User: The target is a DUF5611 domain-containing protein from Thermoplasma.

Target sequence: MREYPVKKGFPTDYDSIKRKISELGFDVKSEGDLIIASIPGISRIEIKPDKRKILVNTGDYDSDADKLAVVRTYNDFIEKLTGYSAKERKKMMTKD

Starting minibinder: MSFEESLIKLKQEIDPNSKDLIMRLLYGAAEDALKKYRRKRASGELTPEVEAELRRNMLEVLDGFSDSLEEMGFAKEVKKWRRIIEGQ

Computed backbone of the complex, before any changes:
Amino acid sequence: MREYPVKKGFPTDYDSIKRKISELGFDVKSEGDLIIASIPGISRIEIKPDKRKILVNTGDYDSDADKLAVVRTYNDFIEKLTGYSAKERKKMMTKD
Amino acid sequence: MSFEESLIKLKQEIDPNSKDLIMRLLYGAAEDALKKYRRKRASGELTPEVEAELRRNMLEVLDGFSDSLEEMGFAKEVKKWRRIIEGQ
Repeated sequence: MREYPVKKGFPTDYDSIKRKISELGFDVKSEGDLIIASIPGISRIEIKPDKRKILVNTGDYDSDADKLAVVRTYNDFIEKLTGYSAKERKKMMTKD
Repeated sequence: MSFEESLIKLKQEIDPNSKDLIMRLLYGAAEDALKKYRRKRASGELTPEVEAELRRNMLEVLDGFSDSLEEMGFAKEVKKWRRIIEGQ
């Protein structure tokens, strides 16, 4: 699973993350300790809270979808859950 | 090198059958860009502005996954692929 840091002030508990996904307008359900979300172009995203991070694993993307649009939707989804854009995460990685 | 050549080279660098979704999606985005480039050229609609848009979009895809790719151990590849997209 890929790790995404969660910005201070954004929730990291299971129920709050699940509620946030629903508020964004996406289908969401529970499978044990995993939150399962569906977004345009990726029908299964597995999300697990872990302290100040979320752990994310994805199923296959829709091969007929516009791949740029899928990338934008996915990155916007992660940004809204965590408070960090992909650009901000990359900047955090390049600092020592 | 031309943007068409850049996209062809980028596709050669990435395994289309990778077990990692990010790699497959990156390959697919390069494939989409190459198809659109060729379609625009064939219809006489390929302009410097269209090419710049396609290049920006391809960089956006790469940059959108750069944190994940570097975490996966592909930091050198990300730098190389960025240079390829930029026409180096």

All structures and outcomes here are computed predictions, with no experimental confirmation.

Round 1 is F74Y in binder helix 4, where F74 has no steady target contact. Quick sanity check: gain, loss, or wash?

Expert: A predicted wash. Y74 makes no lasting contact either, so its added hydroxyl probably has no partner on the target. The starting design remains the template.

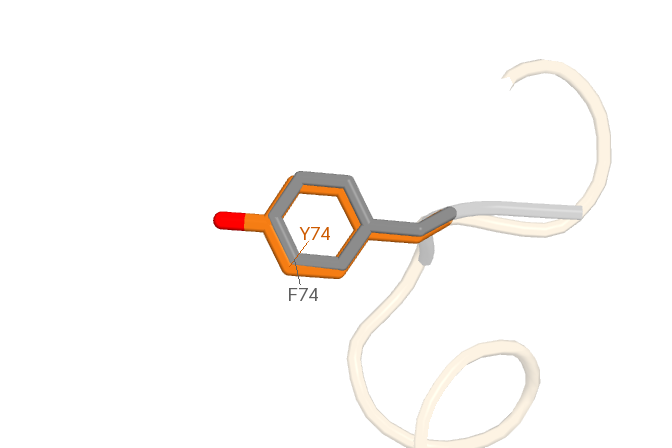
F74Y, with the old side chain gray and the new one orange; target residues, blue in close-ups, are too distant to draw here. Only one of the repeated predictions is pictured each time, with dashes for its possible hydrogen bonds; the text follows the consensus of the predictions, so the two can differ.

User: Binder D32, in helix 2, sits near the like-charged target D66 and meets target K67 through packing, a salt bridge and a hydrogen bond to its backbone. How would you describe the impact of D32A on binding?

Expert: Strongly negative, the prediction says. A32 has no steady target contact, suggesting that the carboxylate's bonds to K67 outweigh any repulsion from D66. D32 stays.

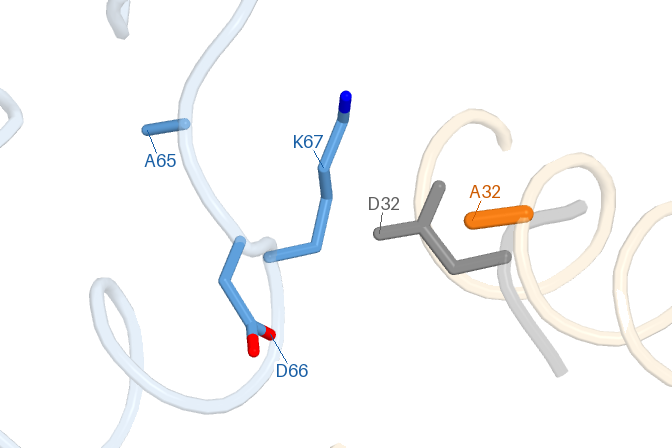
D32A beside target A65, D66 and K67.

User: Binder G28, in helix 2, only grazes target Y61 and K67. Briefly: G28Y and binding?

Expert: Predicted to impair it. Y28 rests against K67, but binder D32 loses its hydrogen bond to that residue's backbone, and binder L25 loses target V71. The bulky ring probably crowds its neighbours, and the template is unchanged.

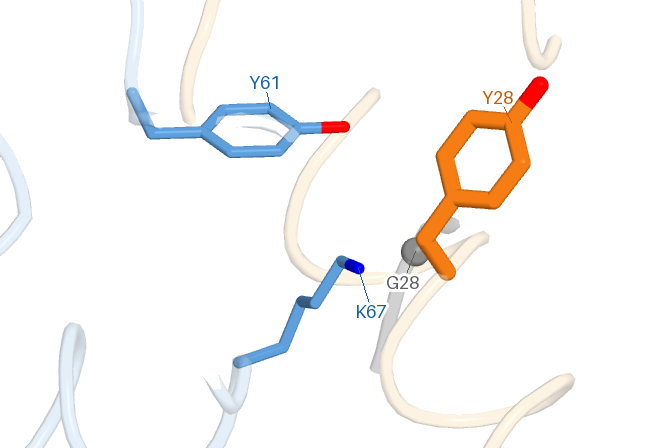
G28Y with target Y61 and K67.

User: Binder I22, also in helix 2, lies against target R2. Is I22V a gain, a loss, or a wash?

Expert: A wash, as modelled. The shorter valine hardly reaches R2, so that packing seems to contribute little. The template keeps I22.

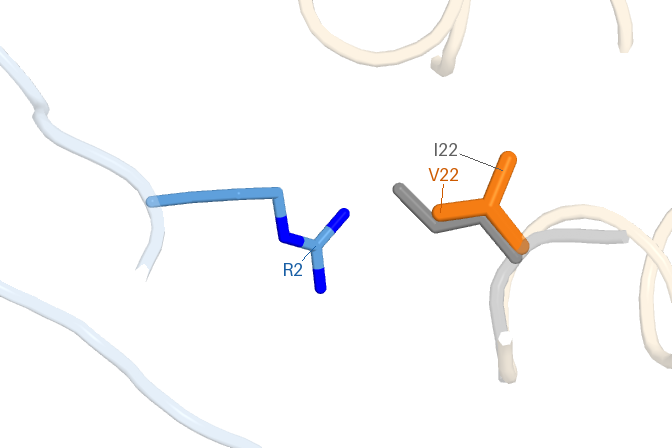
I22V next to target R2.

User: In helix 3, binder S66 touches target K90. How would you describe the impact of S66N?

Expert: Negligible, going by the prediction. N66 still touches K90, which may be why little changes, and binder L25 loses target V71 at no evident cost. S66 stays.

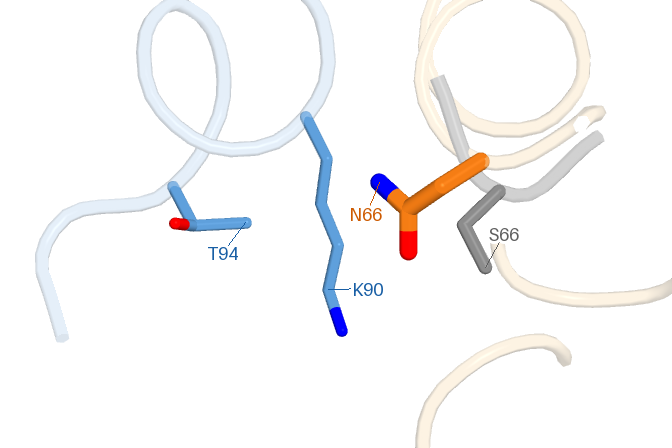
S66N with target K90 and T94.

User: Binder D67, in helix 3, sits against target R89 and forms a salt bridge with it. Briefly: D67L and binding?

Expert: Expected to impair it. L67 contacts target R89 and M93 but cannot form the salt bridge. The added nonpolar contact apparently fails to replace the charge pair, so D67 stays.

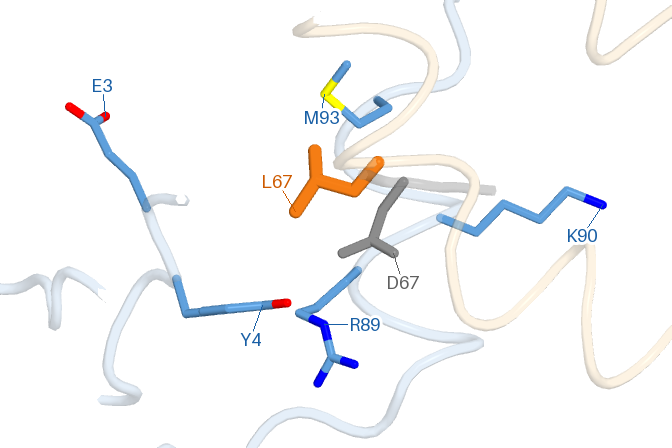
D67L among target E3, Y4, R89, K90 and M93.

User: Binder L25, in helix 2, nestles among target Y61, K67, V70 and V71. Quick check on L25D: gain, loss, or wash?

Expert: A large predicted loss. No reliable binding arrangement emerges, so there are no new contacts to interpret. Burying a carboxylate against a ring and valines probably costs too much in lost hydration. The mutation is dropped.

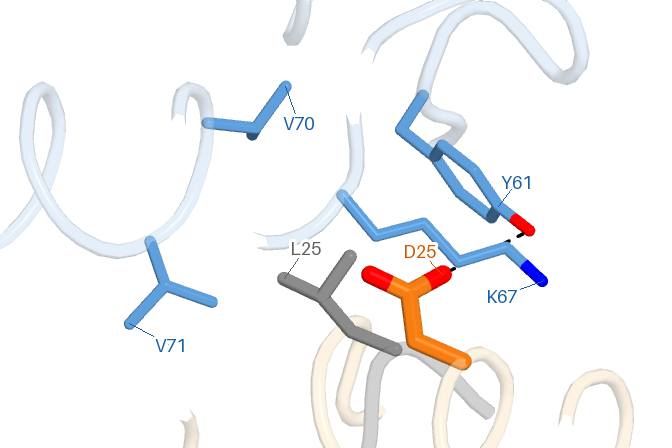
L25D with target Y61, K67, V70 and V71.

User: How would you describe the impact of L25F, replacing the same leucine in that patch?

Expert: Most likely negligible for predicted binding. F25 keeps the same target partners. Binder A29 gains target K67 as binder D32 stops packing against it, and binder F65 trades target Y74 for Y61. The patch seems to accept another hydrophobic side chain with little net change. The template keeps L25.

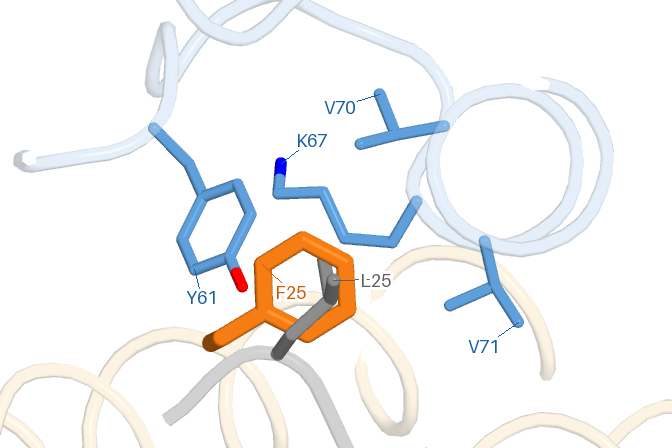
L25F against target Y61, K67, V70 and V71.

User: Binder R41, in helix 2, makes no lasting contact with the target. Briefly: R41E and binding?

Expert: No appreciable predicted effect. E41 also finds no partner, so the charge reversal is probably too remote to matter. R41 stays.

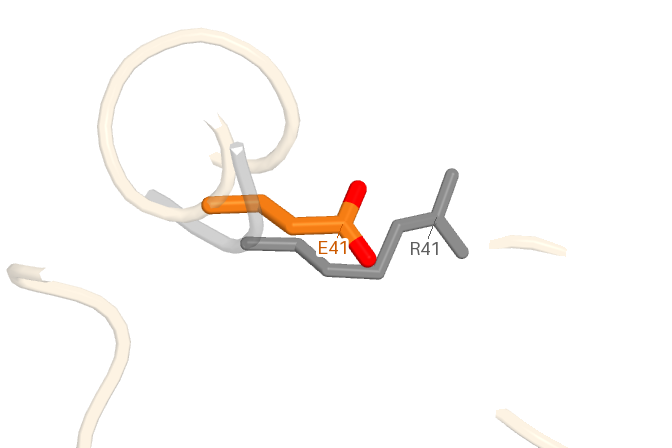
R41E, with no target residue near enough to draw.

User: Round 10 returns to binder S66, in helix 3 against target K90. S66V: gain, loss, or wash?

Expert: A computed wash. Valine touches K90 just as serine and asparagine do, suggesting that this contact needs no particular polar group. The template is unchanged.

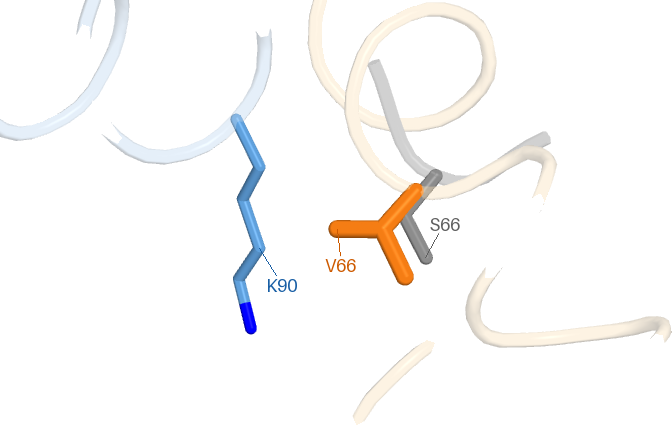
S66V beside target K90.

User: Back to binder L25, amid target Y61, K67, V70 and V71. How would you describe the impact of L25W?

Expert: Negative, according to the prediction. W25 keeps those partners and hydrogen-bonds to the backbone of target D62, but the binder shifts. Its A29, E60 and F65 gain contacts with target K67, L68 and Y61, respectively. Meanwhile, binder R24 loses its salt bridge to target D60, and binder D32 its hydrogen bond to the K67 backbone. Tryptophan is probably too large to fit without disturbing these polar links, so L25 stays.

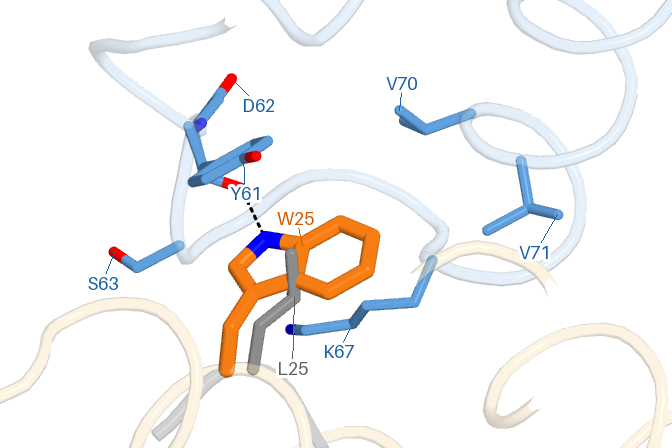
L25W, with the old binder laid onto the new pose, near target Y61, D62, S63, K67, V70 and V71.

User: Binder L21, in helix 2, rests on target T58, D60 and Y61. Briefly: L21F and binding?

Expert: Predicted to improve it. F21 keeps T58 and Y61 and reaches target I42 in place of D60. The ring plausibly benefits from exchanging a charged neighbour for a hydrophobic one. The L21F design becomes the template.

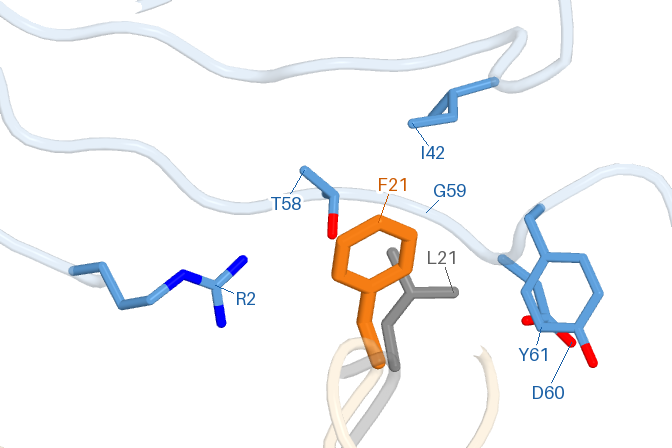
L21F among target R2, I42, T58, G59, D60 and Y61.

User: Binder K35, in helix 2, has no stable partner on the target. Quick sanity check on K35R: gain, loss, or wash?

Expert: A wash in the prediction. R35 keeps the positive charge and likewise finds no partner, so the interface probably sees little difference. K35 stays.

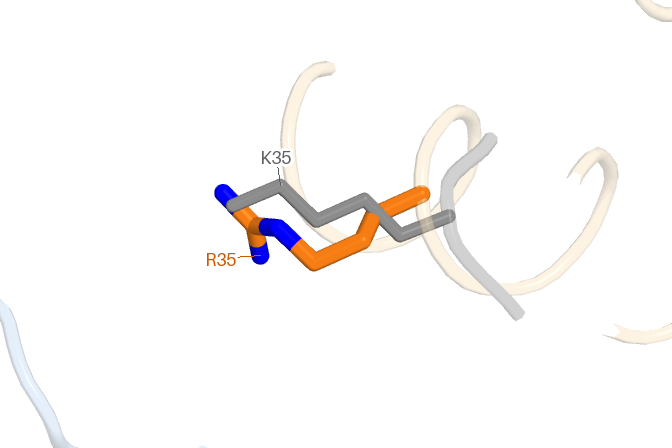
K35R, with no target residue within drawing range.

User: Binder D32, near target D66, has its salt bridge, backbone hydrogen bond and packing with target K67. How would you describe the impact of D32Y?

Expert: Strongly negative, as modelled. Y32 lies against D66 and K67, but both the salt bridge and the hydrogen bond vanish. Together with D32A, this suggests that the position depends on polar bonds that packing cannot replace. D32 is retained.

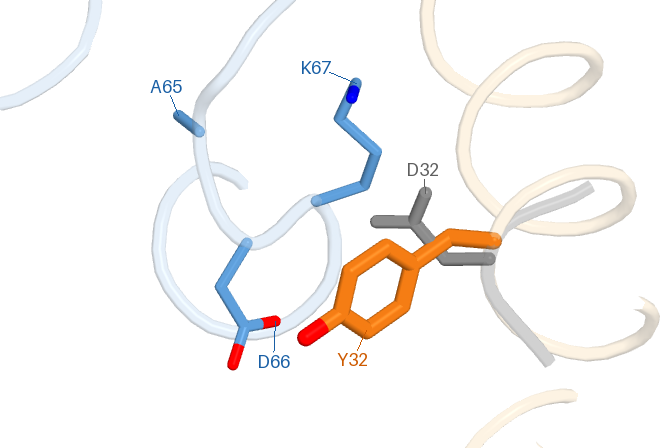
D32Y beside target A65, D66 and K67.

User: Binder E13, in helix 1, has no persistent target contact. Briefly: E13A and binding?

Expert: Essentially no effect is expected. A13 makes no steady contact either, so the removed charge presumably does little for the interface. The template keeps E13.

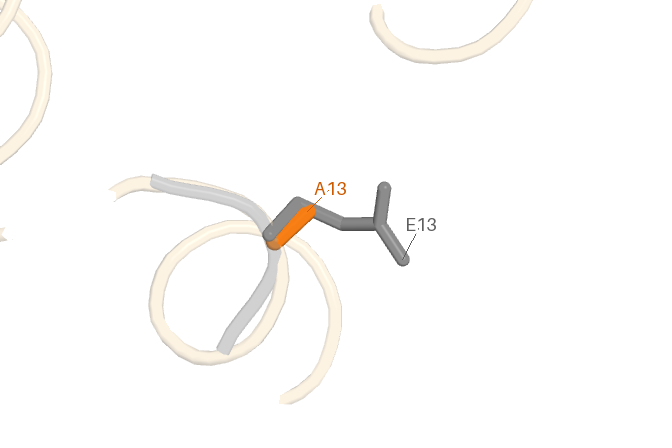
E13A, with no target residue close enough to show.

User: Binder G28, in helix 2, lightly brushes target Y61 and K67. G28A: gain, loss, or wash?

Expert: A predicted gain. A28 settles against both residues, although binder R24 loses a backbone hydrogen bond with Y61. A methyl group probably fills a gap too small for tyrosine, and alanine may also steady the helix better than glycine. G28A joins the template.

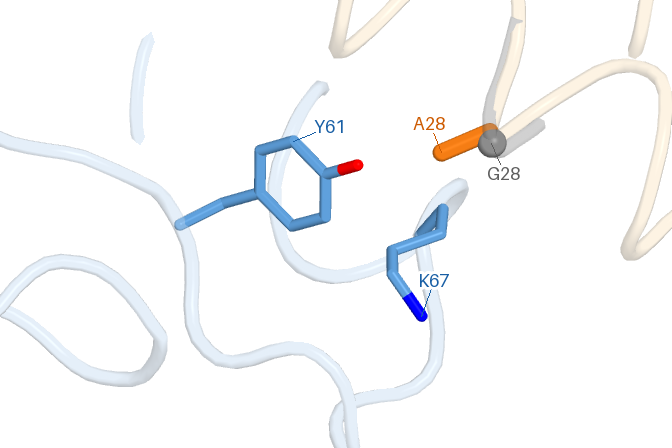
G28A against target Y61 and K67.

User: Binder R41, in helix 2, still lacks a steady target contact. How would you describe the impact of R41K?

Expert: Negligible, by the prediction. K41 has no lasting contact either, which, alongside R41E, points to a position outside the interface. R41 stays.

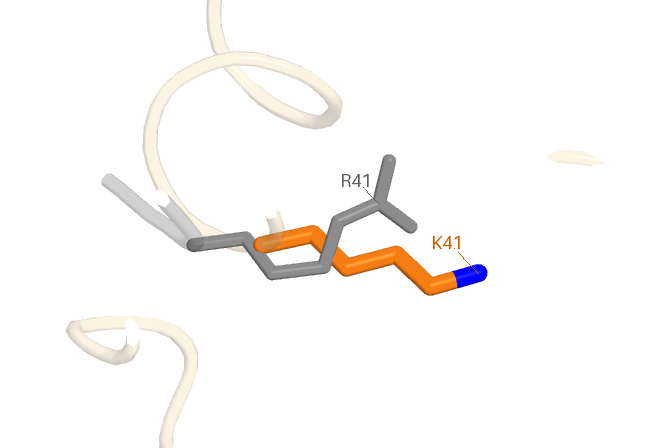
R41K, with no target residue near enough to appear.

User: Which design is best overall, and what does this target want from a binder?

Expert: The best is L21F+G28A, predicted to bind far better than the start, with a confidently modelled interface.

Final sequence: MSFEESLIKLKQEIDPNSKDFIMRLLYAAAEDALKKYRRKRASGELTPEVEAELRRNMLEVLDGFSDSLEEMGFAKEVKKWRRIIEGQ

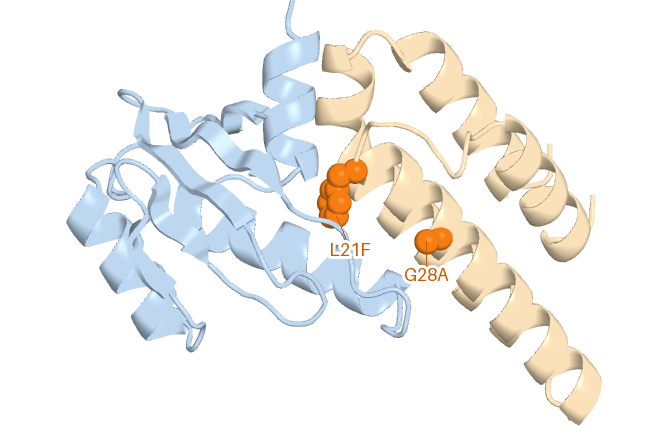
The whole final complex, with the target pale blue, the binder pale orange and the side chains from L21F+G28A as orange spheres.

The predictions favor hydrophobic side chains of the right size along binder helix 2, around target Y61. That means phenylalanine at 21 to reach target I42, leucine or phenylalanine at 25 against target V70 and V71, and a small alanine at 28 against target Y61 and K67. Around this core they favor aspartate at binder 32, bonded to target K67, and at binder 67, paired with target R89.

The final model also has binder V61 and F65 against target V71, and salt bridges from binder D20, R24, K36, E60 and E70 to target R2, D60, D66, R72 and K90, respectively, though no round tests those binder positions directly. The mutations tried at binder 13, 22, 35, 41, 66 and 74 make little predicted difference.

The predictions argue against a negative charge or tryptophan at binder 25, a bulky ring at 28, and giving up the aspartate at 32 or 67, even in exchange for extra packing.